Mutations in a minibinder against a DUF4440 protein

The target was a DUF4440 domain-containing protein from Micromonosporaceae: MNVDVYELHRAFVQAELRADAGALRKLLAEDFRSIGDQGYVLDKAQWIAKFADFAYTALDSSDVEVSAYDRAAVVRYVQRSRSVWQGQAMALTSRASQIWVAQPGGWRLAGLQFSSLPDQPA

The starting design was a 70-residue minibinder: MPVLTPEQAIRLIQLLVQHGVLVAFAPPSVDKAEAAEALRLYNSDDPDDRETARRIAVRIARKLGRRVEE

The site lay mainly on the target's strands, with adjoining helices and loops. From the binder's first helix, His19 reached target Ser34, Trp47 and Phe114, while Gln18 met target Phe54, Tyr56 and Leu92. The second helix lay against target Tyr40, Leu42 and Gln46, and the third against target Trp85 and Gln88. All structures and binding effects here are computed estimates, presumably reasonable but not measured.

1. The complex bearing Q14M+L15Q was predicted to be tighter than the starting one, and this design became the current lead. In the binder's first helix, Met14 kept the packing against target Met90 and Leu92, while Gln15 added hydrogen bonds to target Gln38 and Ser116. An amide plausibly suited these polar loop residues better than leucine, though neither mutation was tested alone.

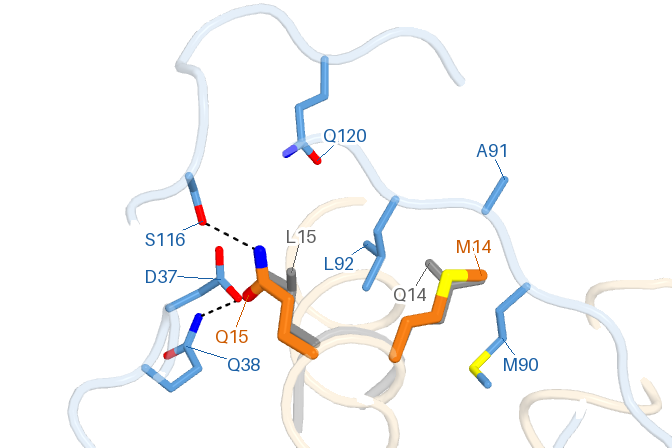
L15Q and Q14M, with old side chains gray and new ones orange, beside target Asp37, Gln38, Met90, Leu92 and Ser116 in blue. In every panel, a dashed line is a polar contact in that particular model; the text counts only contacts that most of the models share.

2. Q18E+A36D counted as a heavy loss for predicted binding. Binder Glu18 kept the glutamine's contacts, but Asp36, in the third helix, lost target Gln86 while staying on target Trp85. Placing carboxylates against aromatic surfaces may have stripped them of water without adequate compensation.

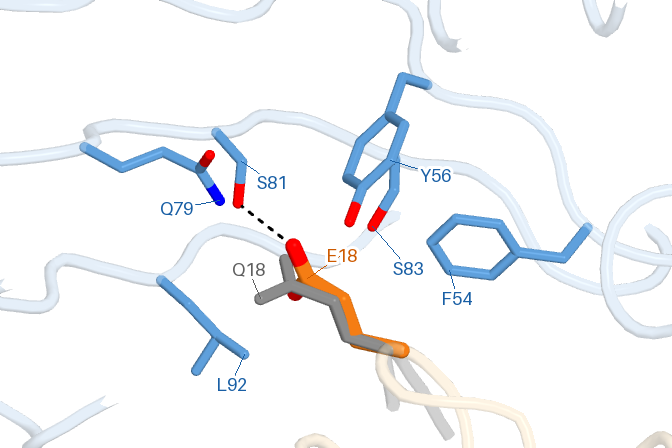
Q18E among target Phe54, Tyr56, Ser81 and Leu92.

3. Under Q18W+H19I, modelled binding was far worse than with the current lead. Binder Trp18 retained the old contacts and reached target Phe114. Binder Ile19, however, lost the histidine's hydrogen bonds to target Ser34 and the Gly36 backbone, along with packing on target Ile35 and Leu42. That loss was a likely cause, although the tryptophan's bulk could also have contributed.

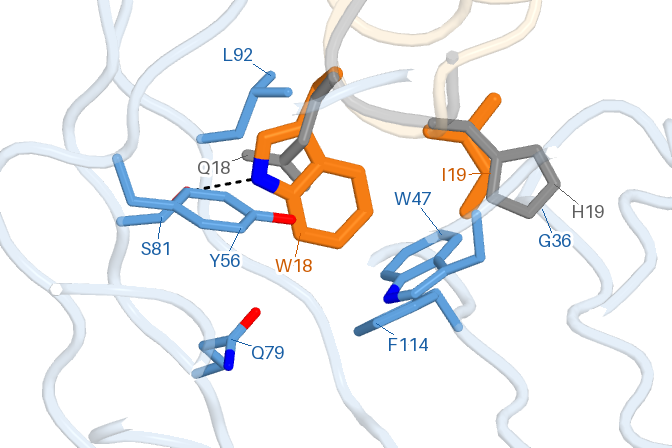
Q18W and H19I with target Gly36, Trp47, Tyr56, Leu92 and Phe114.

4. As for R66L, the binder was predicted to end up binding worse. Its loop residue Arg66 had hydrogen-bonded to target Gln38, which the shorter, nonpolar leucine only grazed. This single mutation suggested that a polar contact from outside the helices mattered.

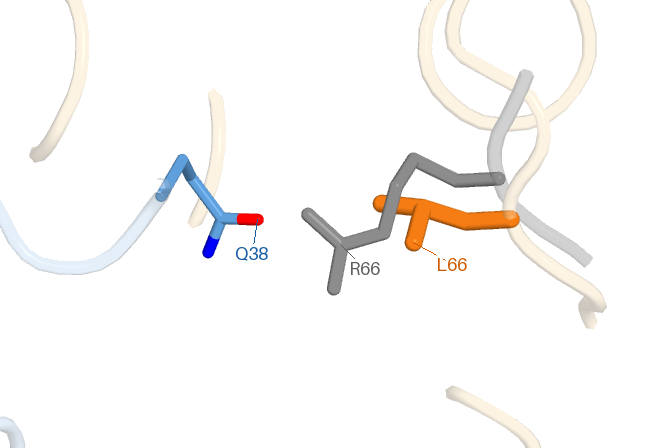
R66L beside target Gln38.

5. The A36N form was expected to grip the target about as tightly as the current lead, and was not retained. Binder Ala36 had rested on target Trp85 and Gln86, and asparagine hydrogen-bonded to the backbone of both. The new bonds perhaps only repaid the cost of taking the amide out of water.

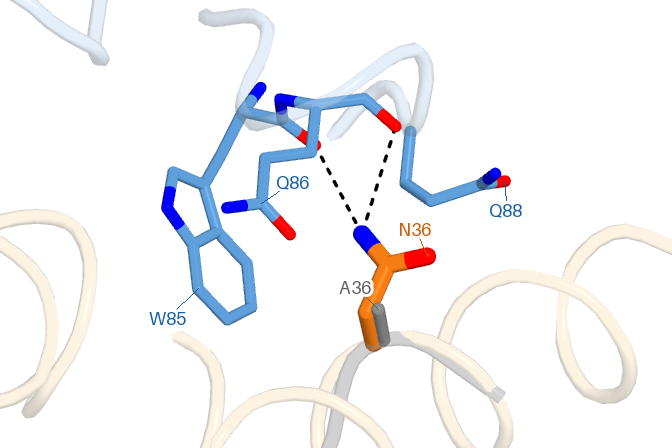
A36N near target Trp85, Gln86 and Gln88.

6. The complex bearing Q18N+R40K was predicted to be about as tight as with the current lead, which stayed in place. The shorter binder Asn18 hydrogen-bonded to target Ser83 instead of Ser81 and lost target Tyr56. In the third helix, Lys40 lay against target Gln88 as arginine had. Both mutations conserved their chemistry, which may explain the tolerance.

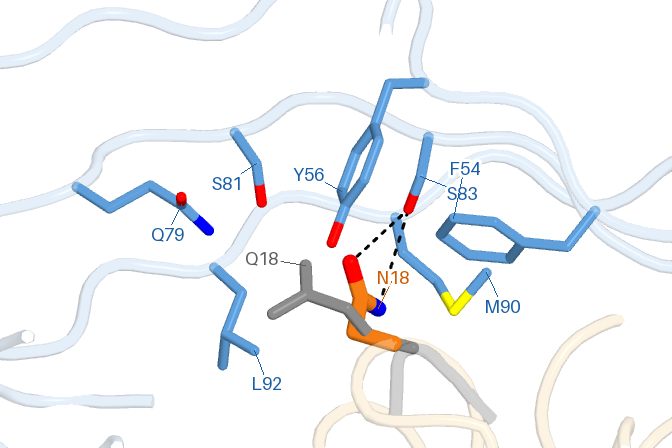
Q18N among target Phe54, Tyr56, Ser81, Ser83 and Leu92.

7. G20L+V21T amounted to a loss for computed binding. Binder Gly20, in the loop after the first helix, had scarcely met the target, whereas Leu20 lay on target Tyr40 and Leu42. Binder residue 21 left target Tyr40 for Lys50 and Phe54. Replacing a flexible glycine may have reshaped the turn unfavorably, though the threonine's share was unknown.

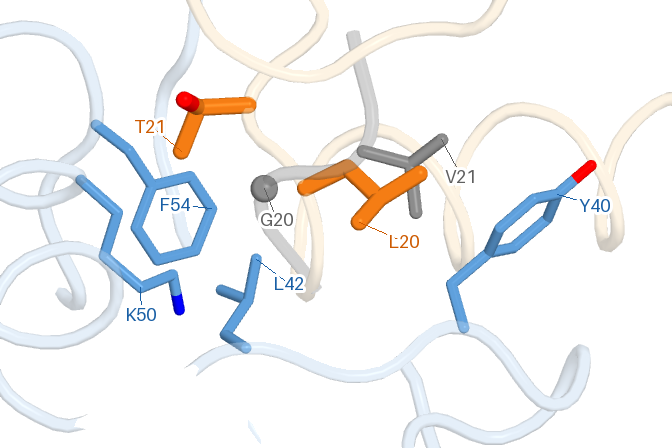
V21T and G20L, with the old binder laid onto the new pose, near target Tyr40, Leu42, Lys50 and Phe54.

8. Under L16H+Q18L, predicted binding was far worse. Binder His16 stayed against target Gln38 and Tyr40, while Leu18 lost the hydrogen bond to target Ser81 and the packing on target Phe54. Either a poor fit of the branched leucine or the greater polarity of histidine could have been responsible.

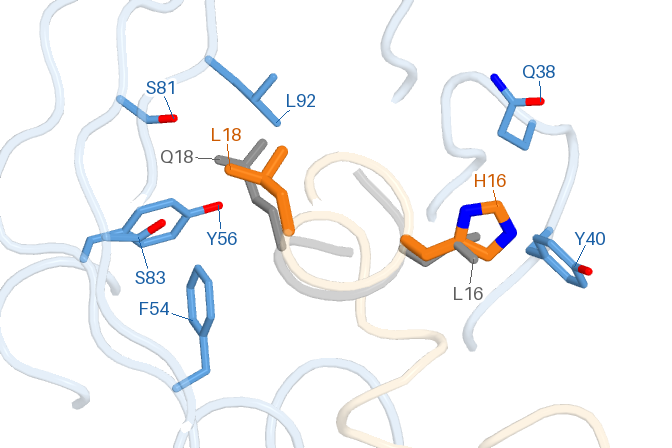
Q18L and L16H with target Gln38, Tyr40, Phe54, Tyr56 and Ser81.

9. As for V23P+A36V, the binder ended up with better predicted binding and became the current lead. In its second helix, Val23 had by then been touching target Asp53, whereas Pro23 lay against target Lys50, Phe54 and Trp85. Binder Val36 offered target Trp85 and Gln86 more surface than alanine had. Better nonpolar coverage around the tryptophan was a plausible reason, but the credit could not be divided.

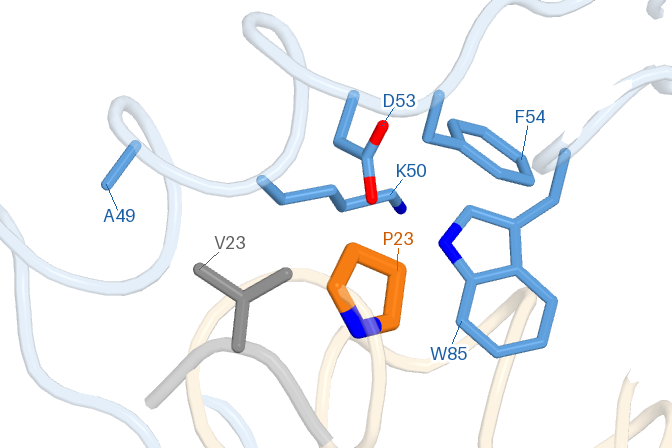
V23P near target Lys50, Asp53, Phe54 and Trp85.

10. The G20V+L39Y form was predicted to grip far less tightly than the current lead. It could not be placed reliably on the target, so no new contacts could be read. Valine may have strained the binder's glycine turn, or tyrosine may have crowded the place where binder Leu39 had met target Trp85 and Gln88.

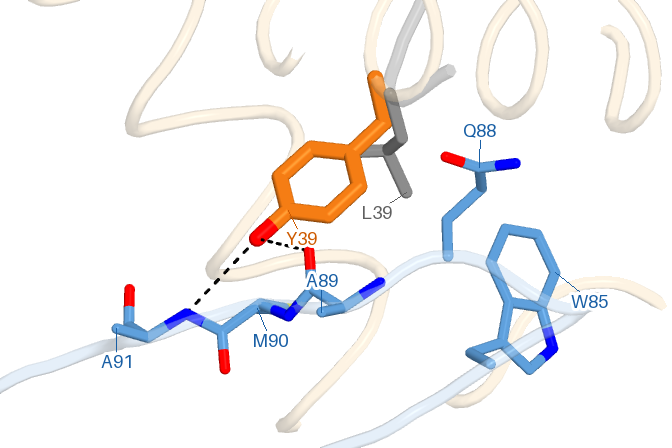
L39Y with target Trp85, Gln88, Ala89 and Met90.

11. The complex bearing Q18A was computed to be about as tight as with the current lead, and the mutation was not kept. Binder Ala18 gave up target Ser81 and Leu92, but still touched target Phe54, and its backbone hydrogen-bonded to target Tyr56 as well as Lys50. The glutamine side chain thus seemed dispensable, so losing its hydrogen bond was unlikely by itself to explain design 8.

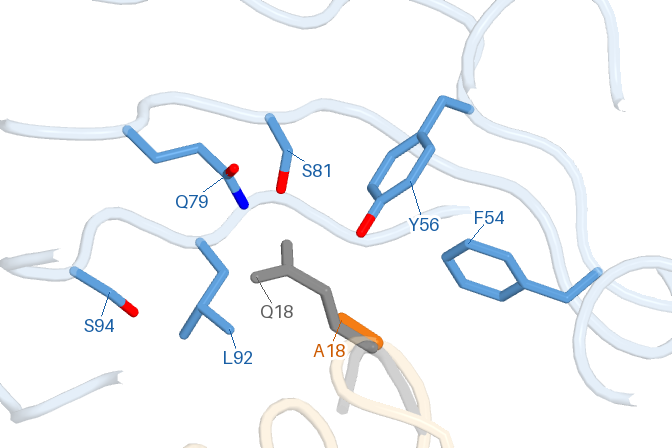
Q18A among target Phe54, Tyr56, Ser81 and Leu92.

12. L39F+R66F counted as a severe loss for predicted binding. The binder's placement was too uncertain for contacts to explain the result. Phenylalanine at binder position 66 could not supply the arginine's hydrogen bond to target Gln38, and the ring at position 39 may have fitted poorly near target Trp85.

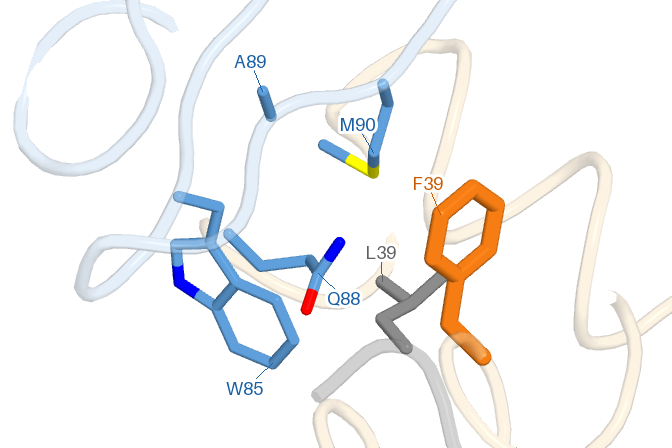
L39F near target Trp85, Gln88, Ala89 and Met90.

13. Under F25S+K32H, modelled binding was worse. In the binder's second helix, Phe25 had covered target Leu42 and Gln46, but serine found no lasting partner. In the third helix, His32 stayed on target Trp85 but lost the lysine's salt bridge to target Asp53. Either the nonpolar or the ionic loss could have mattered.

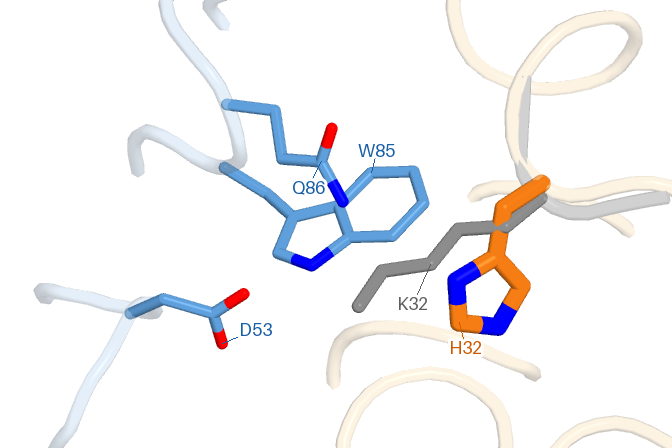
K32H beside target Asp53, Trp85 and Gln86.

14. As for A35W, the binder was predicted to bind better, and this design became the current lead. Ala35 in the third helix had hardly reached target Trp85, whereas the new indole packed against it. This aromatic contact probably supplied the gain, although packing also shifted elsewhere, with binder His19 and Ala24 picking up target Leu42.

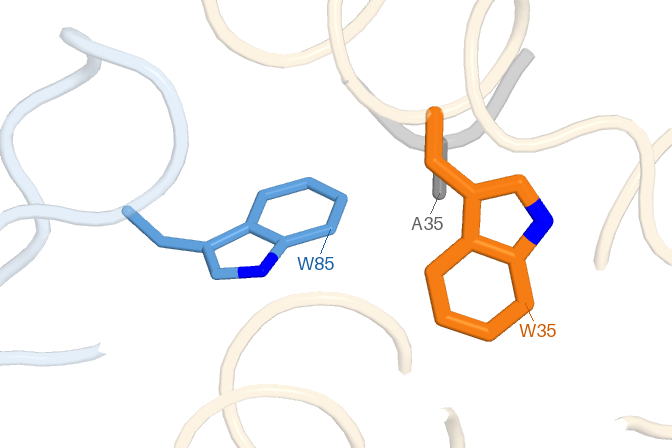
A35W beside target Trp85.

15. The V17M form was expected to grip the target far less tightly. Met17, in the binder's first helix, touched target Trp85 and Met90 just as valine had, so its own contacts did not explain the drop. Binder Lys32 lost its salt bridge to target Asp53 and its contact with Gln86, hinting that the longer side chain disturbed the seating of the third helix.

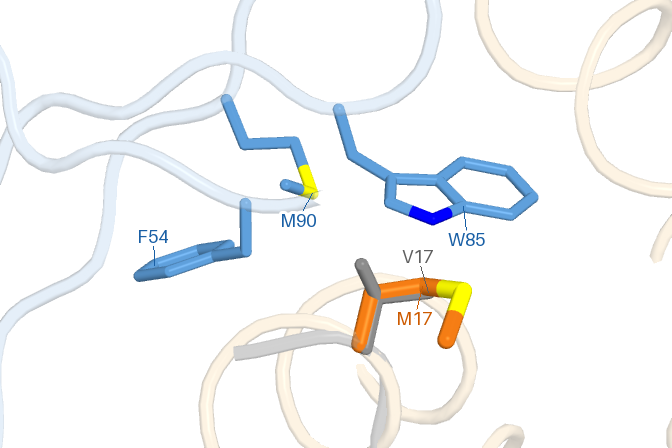
V17M near target Phe54, Trp85 and Met90.

16. The complex bearing L16I+L39F was predicted to be looser than with the current lead. Binder Ile16 still met target Gln38 and Tyr40, and binder Phe39 still met target Trp85, Gln88 and Met90. However, binder His19 traded its hydrogen bond to target Ser34 for one to Asp37 and lost target Ile35. The altered shapes may have nudged the first helix within the site.

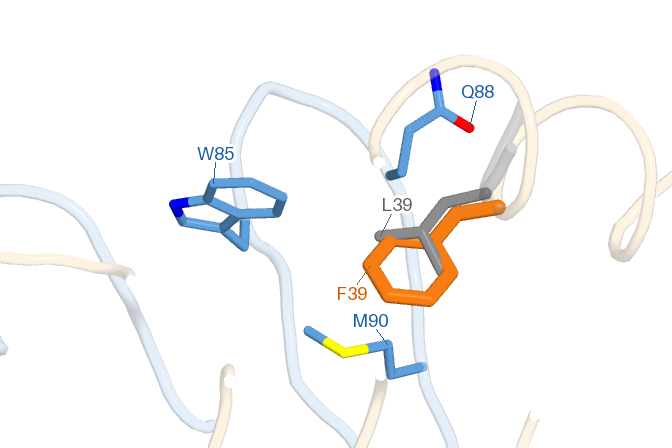
L39F beside target Trp85, Gln88 and Met90.

The best overall was design 14, carrying Q14M+L15Q+V23P+A35W+A36V, with a confidently modelled interface and far better predicted binding than the start: MPVLTPEQAIRLIMQLVQHGVLPAFAPPSVDKAEWVEALRLYNSDDPDDRETARRIAVRIARKLGRRVEE

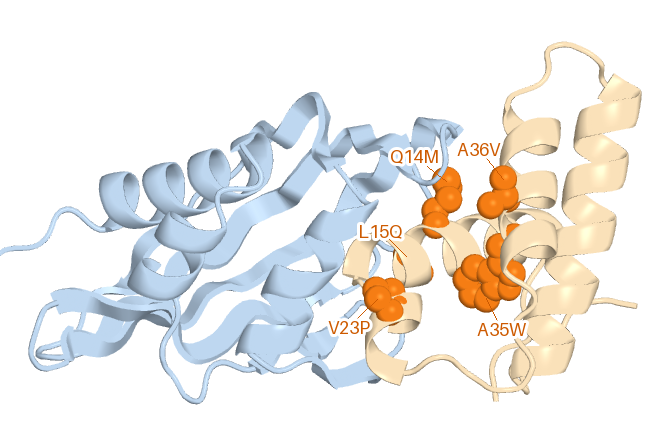
The whole final complex, with the target pale blue, the binder pale orange and side chains that differ from the start as orange spheres.

Taken together, the predictions favored a binder with hydrogen-bonding side chains at three positions: Gln15 for target Gln38 and Ser116, His19 for target Ser34 and Gly36, and Arg66 for target Gln38. Around target Trp85 and Met90 they favored close nonpolar packing from binder Met14, Val17, Trp35, Val36 and Leu39, with Pro23 in the second helix. Binder Phe25 covered target Leu42, and binder Lys32 supplied a positive charge for target Asp53. Of these preferences, only Val17, Trp35 and Arg66 rested on single mutations.

Binder position 18 accepted glutamine, asparagine or alanine, while acidic or large nonpolar residues there appeared only in pairs that fared badly. The predictions disfavored methionine at 17 and leucine at 66. On the less certain evidence of paired mutations, they also argued against replacing binder His19, Gly20, Phe25 or Lys32, or placing an acid at 36 or an aromatic ring at 39.